Q: The target is a porin family protein from Flavobacteriaceae.

Target sequence: MELTGKIGKSSFRYYVSGHPSSSLNSINFGINGDYYLNKTWSIQTGLLYQKMGGTTYNSEFKIDYVNIPFNMNWHFGKTKKWNLNFGIIQSFRTNNSMAQNILGATIKNTQTAINLGLGYRIKINNTIGILLDYQFLSGMNNVDKDEIYSIKNKGGNINLGTIIKI

Starting binder sequence: DHFIVHRIRRLAYIAFPNEGRRNFFLDYLEKAEEKGDRKILERMLRYVREQAKAQAAKEAAHN

Co-folded model of the target and the binder:
Amino acid sequence: MELTGKIGKSSFRYYVSGHPSSSLNSINFGINGDYYLNKTWSIQTGLLYQKMGGTTYNSEFKIDYVNIPFNMNWHFGKTKKWNLNFGIIQSFRTNNSMAQNILGATIKNTQTAINLGLGYRIKINNTIGILLDYQFLSGMNNVDKDEIYSIKNKGGNINLGTIIKI
Amino acid sequence: DHFIVHRIRRLAYIAFPNEGRRNFFLDYLEKAEEKGDRKILERMLRYVREQAKAQAAKEAAHN
Repeated sequence: MELTGKIGKSSFRYYVSGHPSSSLNSINFGINGDYYLNKTWSIQTGLLYQKMGGTTYNSEFKIDYVNIPFNMNWHFGKTKKWNLNFGIIQSFRTNNSMAQNILGATIKNTQTAINLGLGYRIKINNTIGILLDYQFLSGMNNVDKDEIYSIKNKGGNINLGTIIKI
Repeated sequence: DHFIVHRIRRLAYIAFPNEGRRNFFLDYLEKAEEKGDRKILERMLRYVREQAKAQAAKEAAHN
């Protein structure tokens, strides 16, 4: 079993009926846990803080989420240093910033997203490693509570992490 | 109600000096009006009032 603390940069956009905003750049951070089924496959979950949304007309539209991923994680390569993780992310909104909404929309408390990530692991010793990864996230549901528009988040993270084997 | 929509529309010109942002908001307002849910319109009125107040304060500070 492994715990990974990670932090990185995020770039997200919101899409209104398929039309993108400009990007919102932010910081994400959190902890993942990997439970190995064998040397090749692990189940991954965690608790991560993630801003999503976008920017339009000099106005930021921010949605602050706590993310819980439910991923399969495929470890590959000769030394199993590469990984490809994929699954779903359940997001829970933590902010209540209607004043930041350019549409006057009320935002749903939850979001479900699909996740695809590619990571590279550097072994330091038998207990500690370093992770560099890229995660792509795509929201599946409309976050406009009143369903006036279709609003969805899409974006990615680049993260650096410390892996601790337990 | 026609009066609440009219008031929201007038306040949008104060709240959103940027034409693009204002037109985007006004399109959302038009679609919300078509739904006919007064609770949505009342919420939008509160939102645009706060934005108009913030914009007016920003402009006063700049003068």

A: All structures and outcomes here are computed, not measured, with each swap's effect inferred from how the modelled interface scores.

Q: What happens to the binder with glutamine in place of Arg21, arginine in place of Tyr28 and leucine in place of Ala32?

A: All three sit in helix 2. Arg21 touches target Tyr57 and hydrogen-bonds to Ser59, Tyr28 lies among target Leu103, Ala105, Ile148 and Tyr149 and bonds to Asp144, and Ala32 grazes target Ile148. The predicted effect is negative, so the starting design remains the current lead. No reliable placement emerges, perhaps because a charged chain suits Tyr28's largely hydrophobic surroundings poorly.

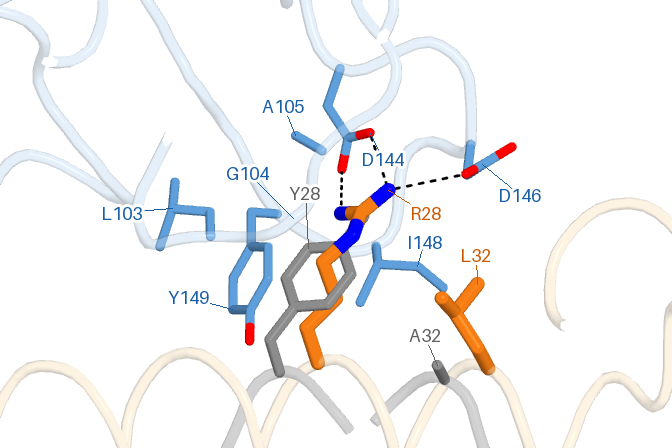
Arginine in place of binder Tyr28 and leucine in place of Ala32 near target Asp144 and Ile148, with old side chains gray, new ones orange and target residues blue. Throughout, dashed lines are the polar contacts of just the one model drawn; a bond that most other predictions lack is treated as absent in the text.

Q: And serine in place of Lys39, valine in place of Arg46 and leucine in place of Ala56?

A: None of these helix 3 residues consistently touches the target. The variant is superior by the score and becomes the current lead. The new side chains make no lasting contact either. Elsewhere, binder Phe24 gains target Tyr149, Tyr28 settles against target Asp144, Arg43 nears the like-charged target Lys145, and Tyr47 loses a hydrogen bond. The benefit is presumably indirect and cannot be assigned to one swap.

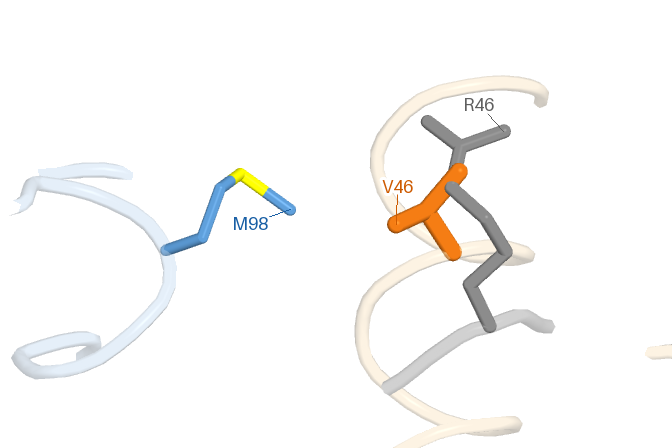
Valine in place of binder Arg46, with target Met98.

Q: What about leucine in place of Arg21 and tryptophan in place of Lys31?

A: Binder Arg21 now touches target Tyr57, Phe61 and Leu103 and bonds to Ser59, while Lys31 rests on target Ile148 and Tyr149. The pair is predicted to be very harmful, leaving the binder's position uncertain. Leucine cannot supply arginine's side-chain hydrogen bond, and tryptophan may be too bulky.

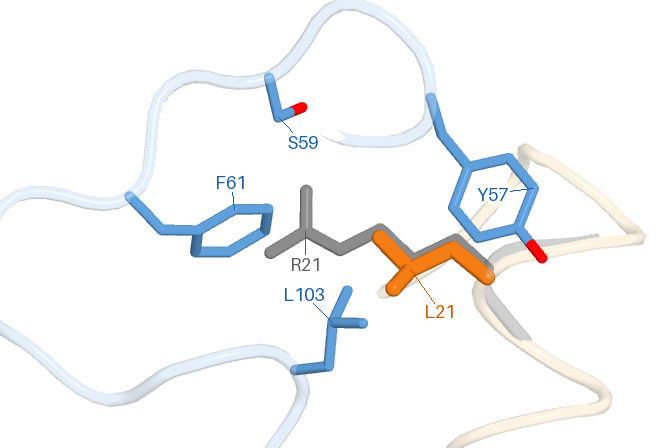
Leucine in place of binder Arg21, overlaid on the earlier pose near target Tyr57 and Ser59.

Q: Alanine in place of Phe24, with phenylalanine in place of Tyr28?

A: Binder Phe24 contacts target Val16, Leu103 and Tyr149, and Tyr28 bonds to target Asp144. The predicted effect is strongly negative, with no dependable docking. Alanine gives up a hydrophobic ring and phenylalanine a hydroxyl, and either loss could matter.

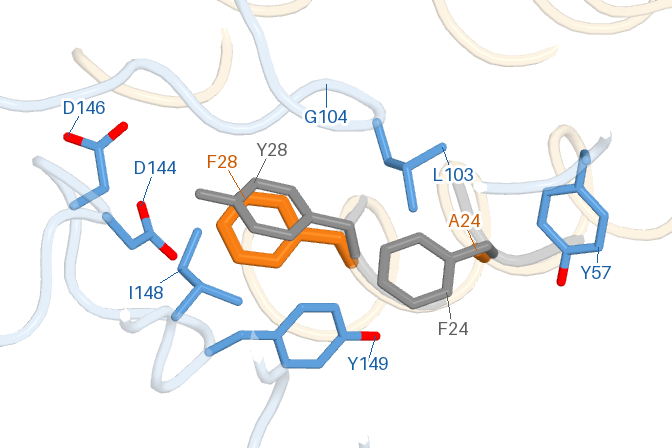
Alanine in place of binder Phe24 and phenylalanine in place of Tyr28, overlaid on the earlier pose near target Leu103 and Asp144.

Q: How do tyrosine in place of Phe25 and asparagine in place of Tyr28 fare?

A: In helix 2, Phe25 lies against target Gly104, and Tyr28 spans target Ala105, Asp144, Ile148 and Tyr149. This variant is far inferior by the score, and its placement is unresolved. Asparagine can hydrogen-bond but is probably too short to cover the same surface.

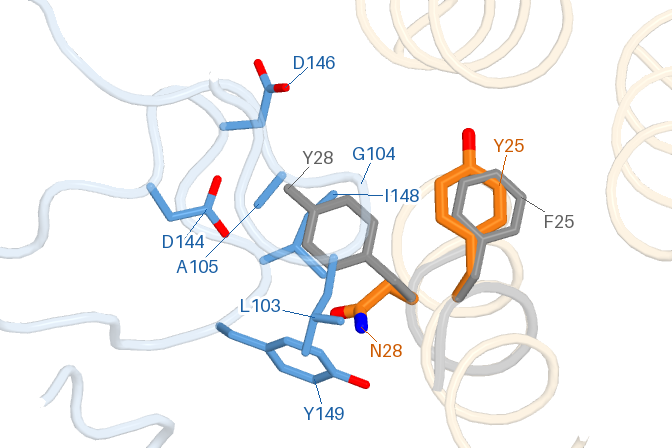
Tyrosine in place of binder Phe25 and asparagine in place of Tyr28, overlaid on the earlier pose near target Gly104 and Asp144.

Q: Take tryptophan in place of Asn18, phenylalanine in place of Asp27 and histidine in place of Tyr28.

A: Asn18, in a binder loop, brushes target Tyr57, while Asp27 and Tyr28 hydrogen-bond to target Tyr149 and Asp144 respectively. The set is predicted to be highly deleterious. No trustworthy complex appears, possibly because phenylalanine cannot make the first bond and histidine may not reach the second.

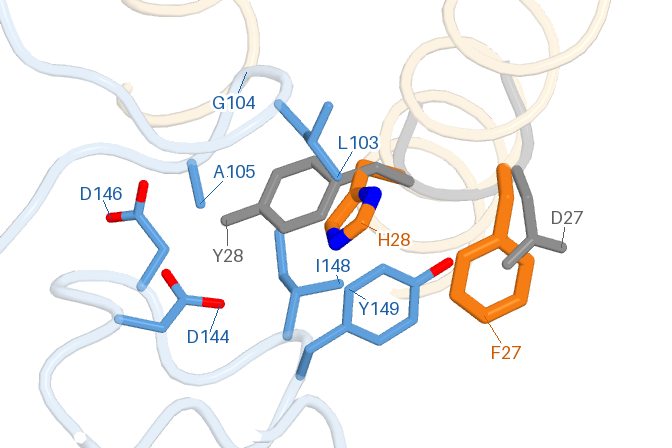
Phenylalanine in place of binder Asp27 and histidine in place of Tyr28, overlaid on the earlier pose near target Asp144 and Tyr149.

Q: What of leucine in place of Phe24, tyrosine in place of Phe25 and methionine in place of Ile40?

A: The two binder rings meet target Val16, Leu103, Gly104 and Tyr149, and Ile40 in helix 3 meets target Asp146 and Ile148. By the score, the result is much inferior, and the binder's location is unclear. These swaps are chemically mild, so shape may matter as well as hydrophobicity.

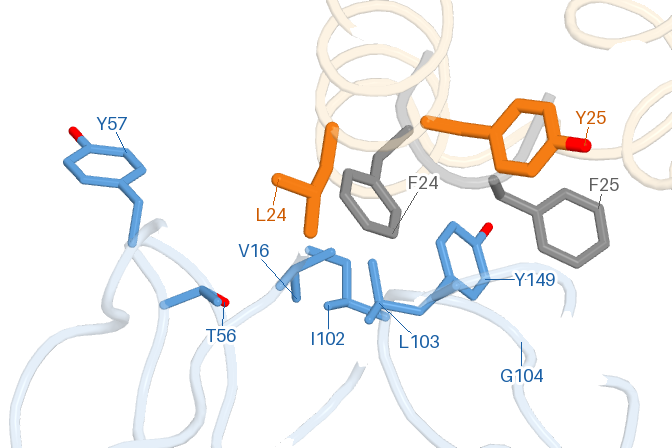
Leucine in place of binder Phe24 and tyrosine in place of Phe25, near target Leu103 and Gly104.

Q: Suppose alanine in place of Phe24 comes with glutamate in place of Tyr47.

A: Binder Phe24 covers target Val16, Leu103 and Tyr149, and Tyr47 in helix 3 leans on target Asn101 and Gly104. The predicted effect is sharply negative, without a settled arrangement. Removing two rings probably strips too much packing from this target loop.

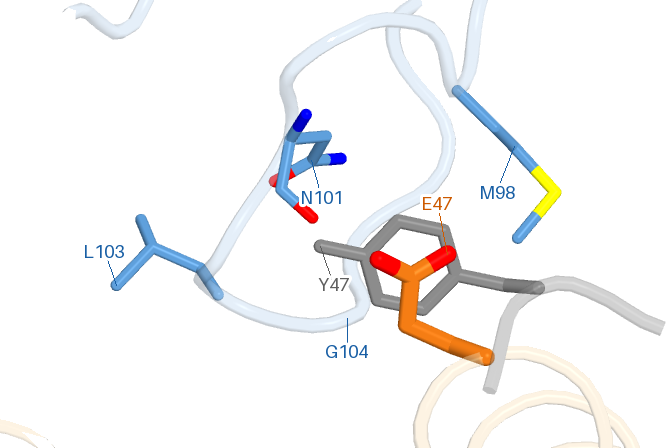
Glutamate in place of binder Tyr47, near target Asn101 and Gly104.

Q: And isoleucine in place of Phe25, with histidine in place of Arg43?

A: Binder Phe25 touches target Gly104, while Arg43 in helix 3 forms a salt bridge with target Asp146, close to Lys145. These swaps are predicted to be very harmful, and the docking becomes doubtful. Histidine, shorter and mostly neutral, is unlikely to preserve the bridge.

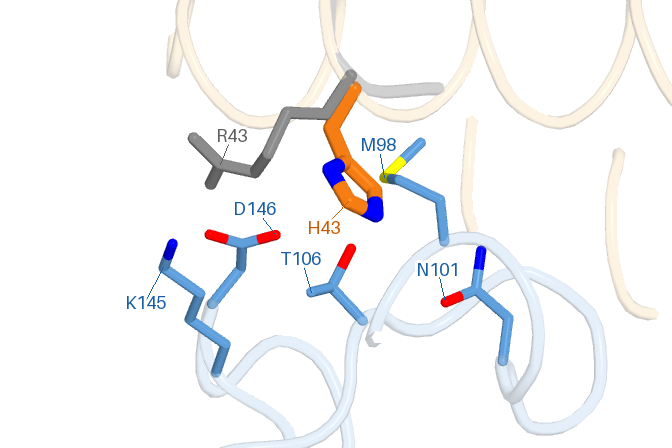
Histidine in place of binder Arg43, overlaid on the earlier pose near target Lys145 and Asp146.

Q: How about methionine in place of Arg21, methionine in place of Lys31 and threonine in place of Tyr47?

A: Binder Arg21 bonds to target Ser59, Lys31 lies along target Ile148 and Tyr149, and Tyr47 meets target Asn101 and Gly104. The variant scores as far inferior and has no convincing placement. Methionine keeps a long chain but drops the charged tip, and threonine lacks the ring; any of these could contribute.

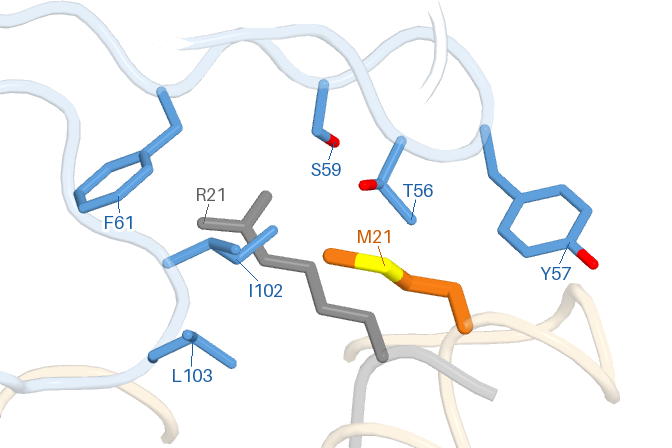
Methionine in place of binder Arg21, near target Tyr57, Ser59 and Phe61.

Q: What happens with histidine in place of Phe3 and glutamate in place of Arg49?

A: Neither Phe3 in helix 1 nor Arg49 in helix 3 keeps contact with the target. The pair is predicted to be highly beneficial and joins the three earlier swaps in the current lead. Both new residues also stay off the interface. Binder Arg21 and Phe24 gain target Ile102, and Phe24 also gains Thr56, while Phe25, Lys31 and Lys35 each lose a contact. Altered charge or helix behavior might help, but the contacts do not explain so large a gain.

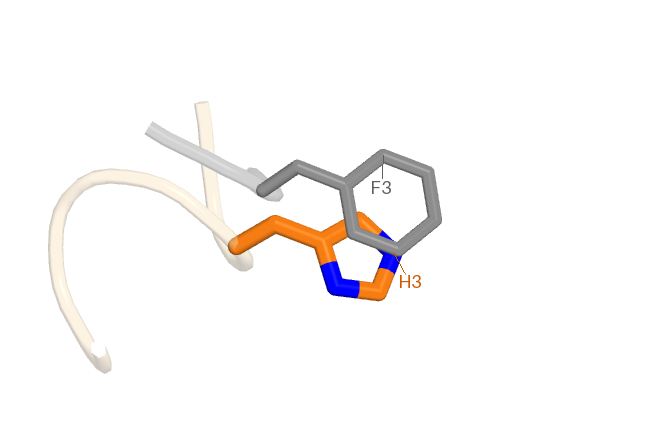
Histidine in place of binder Phe3, with no target residue near enough to draw.

Q: What about isoleucine in place of Phe24, valine in place of Tyr28 and leucine in place of Arg43?

A: Binder Phe24 now touches target Thr56, Tyr57, Ile102, Leu103 and Tyr149. Tyr28 bonds to target Asp144 and Tyr149, and Arg43 to target Thr106 and Asp146. The predicted effect is heavily negative, with no reliable complex. Aliphatic side chains probably replace neither the broad rings nor the polar links.

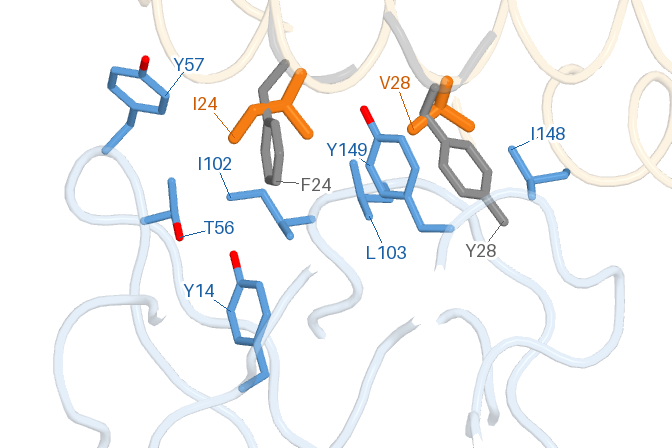
Isoleucine in place of binder Phe24 and valine in place of Tyr28, overlaid on the earlier pose near target Leu103 and Tyr149.

Q: Consider glutamine in place of Asn18, phenylalanine in place of Tyr28 and tyrosine in place of Lys35.

A: Binder Asn18 skims target Tyr57, and Tyr28 bonds to target Asp144. Lys35 in helix 2 touches target Ile148 and bonds to the backbone of Glu147. The combination is predicted to be severely deleterious, and its orientation is undetermined. The missing hydroxyl at position 28 is again a suspect, though the swap is not isolated.

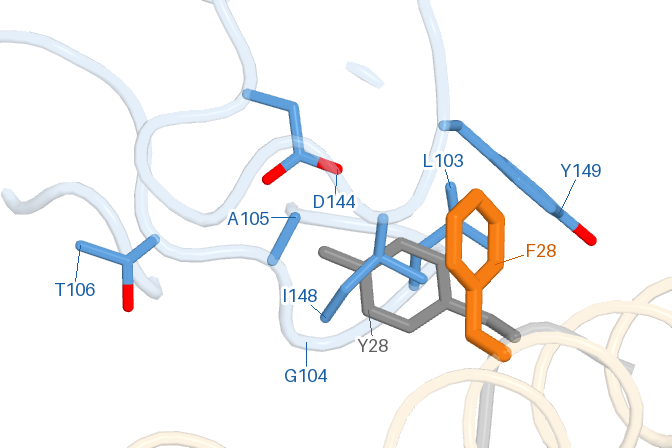
Phenylalanine in place of binder Tyr28, overlaid on the earlier pose near target Asp144 and Tyr149.

Q: And tryptophan in place of Arg21, tyrosine in place of Lys35 and methionine in place of Val46?

A: Binder Arg21 and Lys35 bond to the target backbone at Ile102 and Glu147 respectively, while Val46 has no regular partner. This is far inferior by the score, with no secure docking. Rigid rings may be unable to reach the backbone as the flexible chains do.

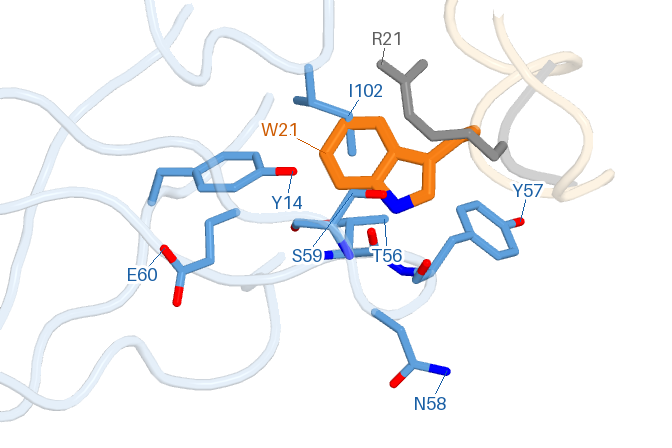
Tryptophan in place of binder Arg21, overlaid on the earlier pose near target Tyr57 and Ile102.

Q: What does arginine in place of Tyr28 do alongside glutamate in place of Lys35?

A: Both original residues contact target Ile148, with Tyr28 also bonding to target Asp144 and Lys35 to Glu147's backbone. The predicted effect is strongly negative, and the binder cannot be placed with confidence. Arginine loses the ring, and glutamate may be repelled by the acidic target loop.

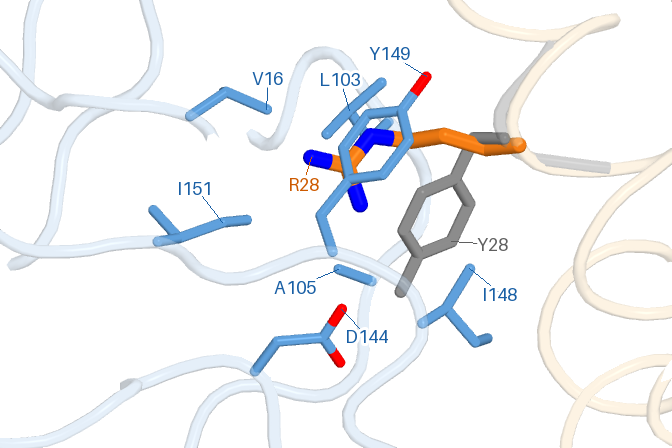
Arginine in place of binder Tyr28, overlaid on the earlier pose near target Asp144 and Ile148.

Q: How does tyrosine in place of Arg21 fare with glutamine in place of Met44?

A: Binder Arg21 touches target Tyr57 and Ile102, and Met44 in helix 3 just reaches target Leu103 and Gly104. The pair is predicted to be very harmful. Tyr21 meets target Thr56, Tyr57, Phe61 and Leu103, and both new residues bond to the backbone of target Leu103, with Gln44 also bonding to Gly104. However, binder Phe24 loses target Ile102, and Tyr28 and Lys35 lose their bonds to target Tyr149 and Glu147. The new contacts may come at the expense of more valuable ones.

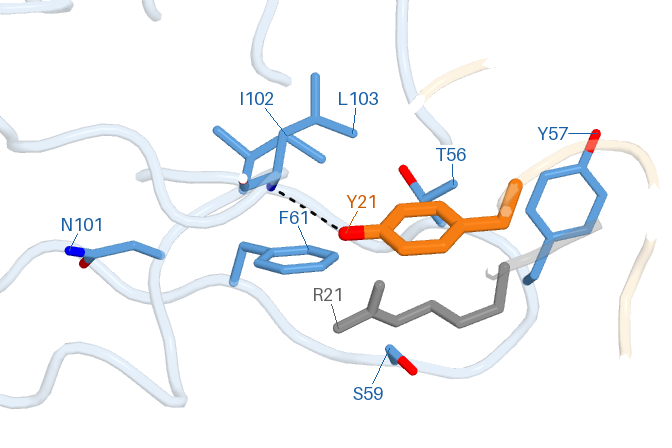
Tyrosine in place of binder Arg21, near target Tyr57, Phe61 and Leu103.

Q: What of histidine in place of Tyr28, tyrosine in place of Met44 and tryptophan in place of Tyr47?

A: Binder Tyr28 bonds to target Asp144, Met44 grazes target Leu103 and Gly104, and Tyr47 now bonds to the backbone of target Asn101 and Ile102. The variant is much inferior by the score, and no clear arrangement emerges. Larger rings may crowd that loop, while both original tyrosine hydroxyls are gone.

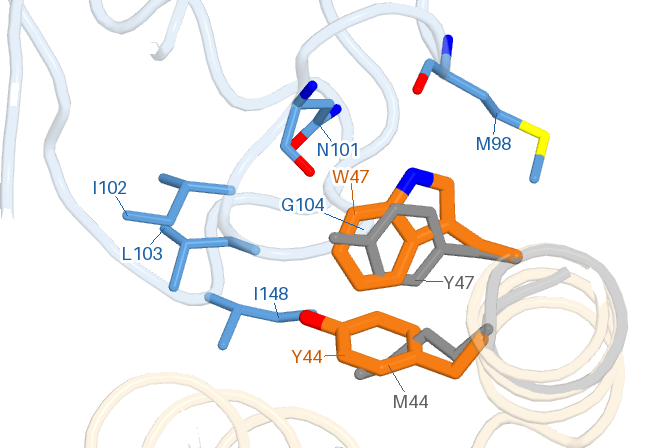
Tyrosine in place of binder Met44 and tryptophan in place of Tyr47, overlaid on the earlier pose near target Asn101 and Leu103.

Q: Take leucine in place of Phe24, valine in place of Lys35 and glutamine in place of Ile40.

A: Binder Phe24 stretches from target Thr56 to Tyr149, while Lys35 and Ile40 both touch target Ile148. Together the swaps are predicted to be highly deleterious. The binder docks differently: Leu24 keeps its other partners but loses target Tyr149, Val35 only brushes target Ser17, and Gln40 bonds to target Ile148's backbone and touches Tyr149. Reduced packing around Ile148 may allow the shift.

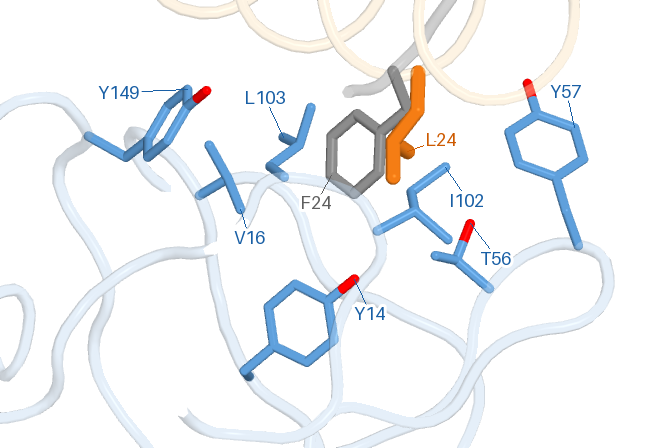
Leucine in place of binder Phe24, near target Ile102, Leu103 and Tyr149.

Q: And tryptophan in place of Arg21, with tyrosine in place of Ile40?

A: Binder Arg21 touches target Tyr57 and bonds to Ile102's backbone, and Ile40 sits against target Asp146 and Ile148. The predicted effect is strongly negative, with the docking left uncertain. Either site may lack room for the new ring.

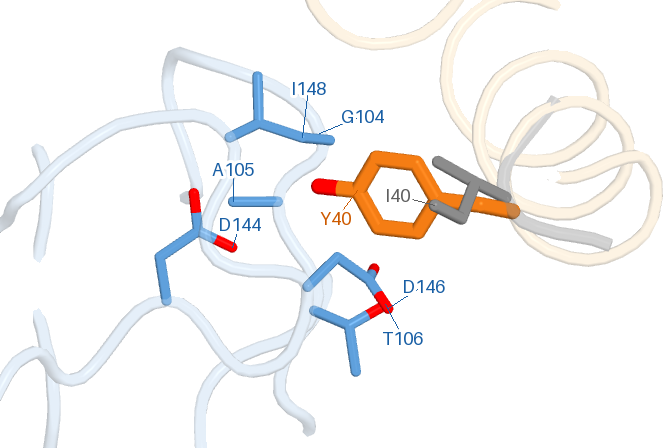
Tyrosine in place of binder Ile40, overlaid on the earlier pose near target Asp146 and Ile148.

Q: Which design is best overall?

A: It is the current lead, carrying His3, Ser39, Val46, Glu49 and Leu56. It is far superior to the start by the score, and its interface is confidently predicted.

Final binder sequence: DHHIVHRIRRLAYIAFPNEGRRNFFLDYLEKAEEKGDRSILERMLVYVEEQAKAQLAKEAAHN

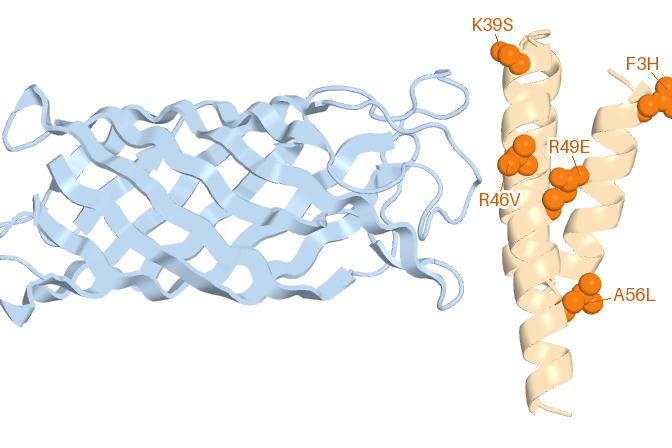
The whole final complex, with the target pale blue, the binder pale orange and side chains that differ from the start as orange spheres.

Q: What does this target want from a binder?

A: The predictions favor aromatic residues on helices 2 and 3, set against the target's loops. Binder Phe24 spans target Tyr57, Ile102, Leu103 and Tyr149, with Phe25 also on Leu103. Positions 28 and 47 favor tyrosine, offering a ring for packing and a hydroxyl for target Asp144 or the backbone of Asn101 and Ile102.

Around these, long basic chains suit binder positions 21, 31, 35 and 43: Arg21 and Lys35 reach the target backbone, Lys31 lies on target Tyr149, and Arg43 pairs with target Asp146. Binder Asp27 bonds to target Tyr149, while the compact, hydrophobic Ala32 and Ile40 fit against target Ile148.

The predictions disfavor shrinking the rings, removing their hydroxyls, or trading the basic chains for hydrophobic, aromatic or acidic ones, although swaps always come in groups and individual roles remain inferences. Both predicted gains come from positions away from the interface and lower the binder's positive charge, so the results favor keeping the contact residues and exploring elsewhere.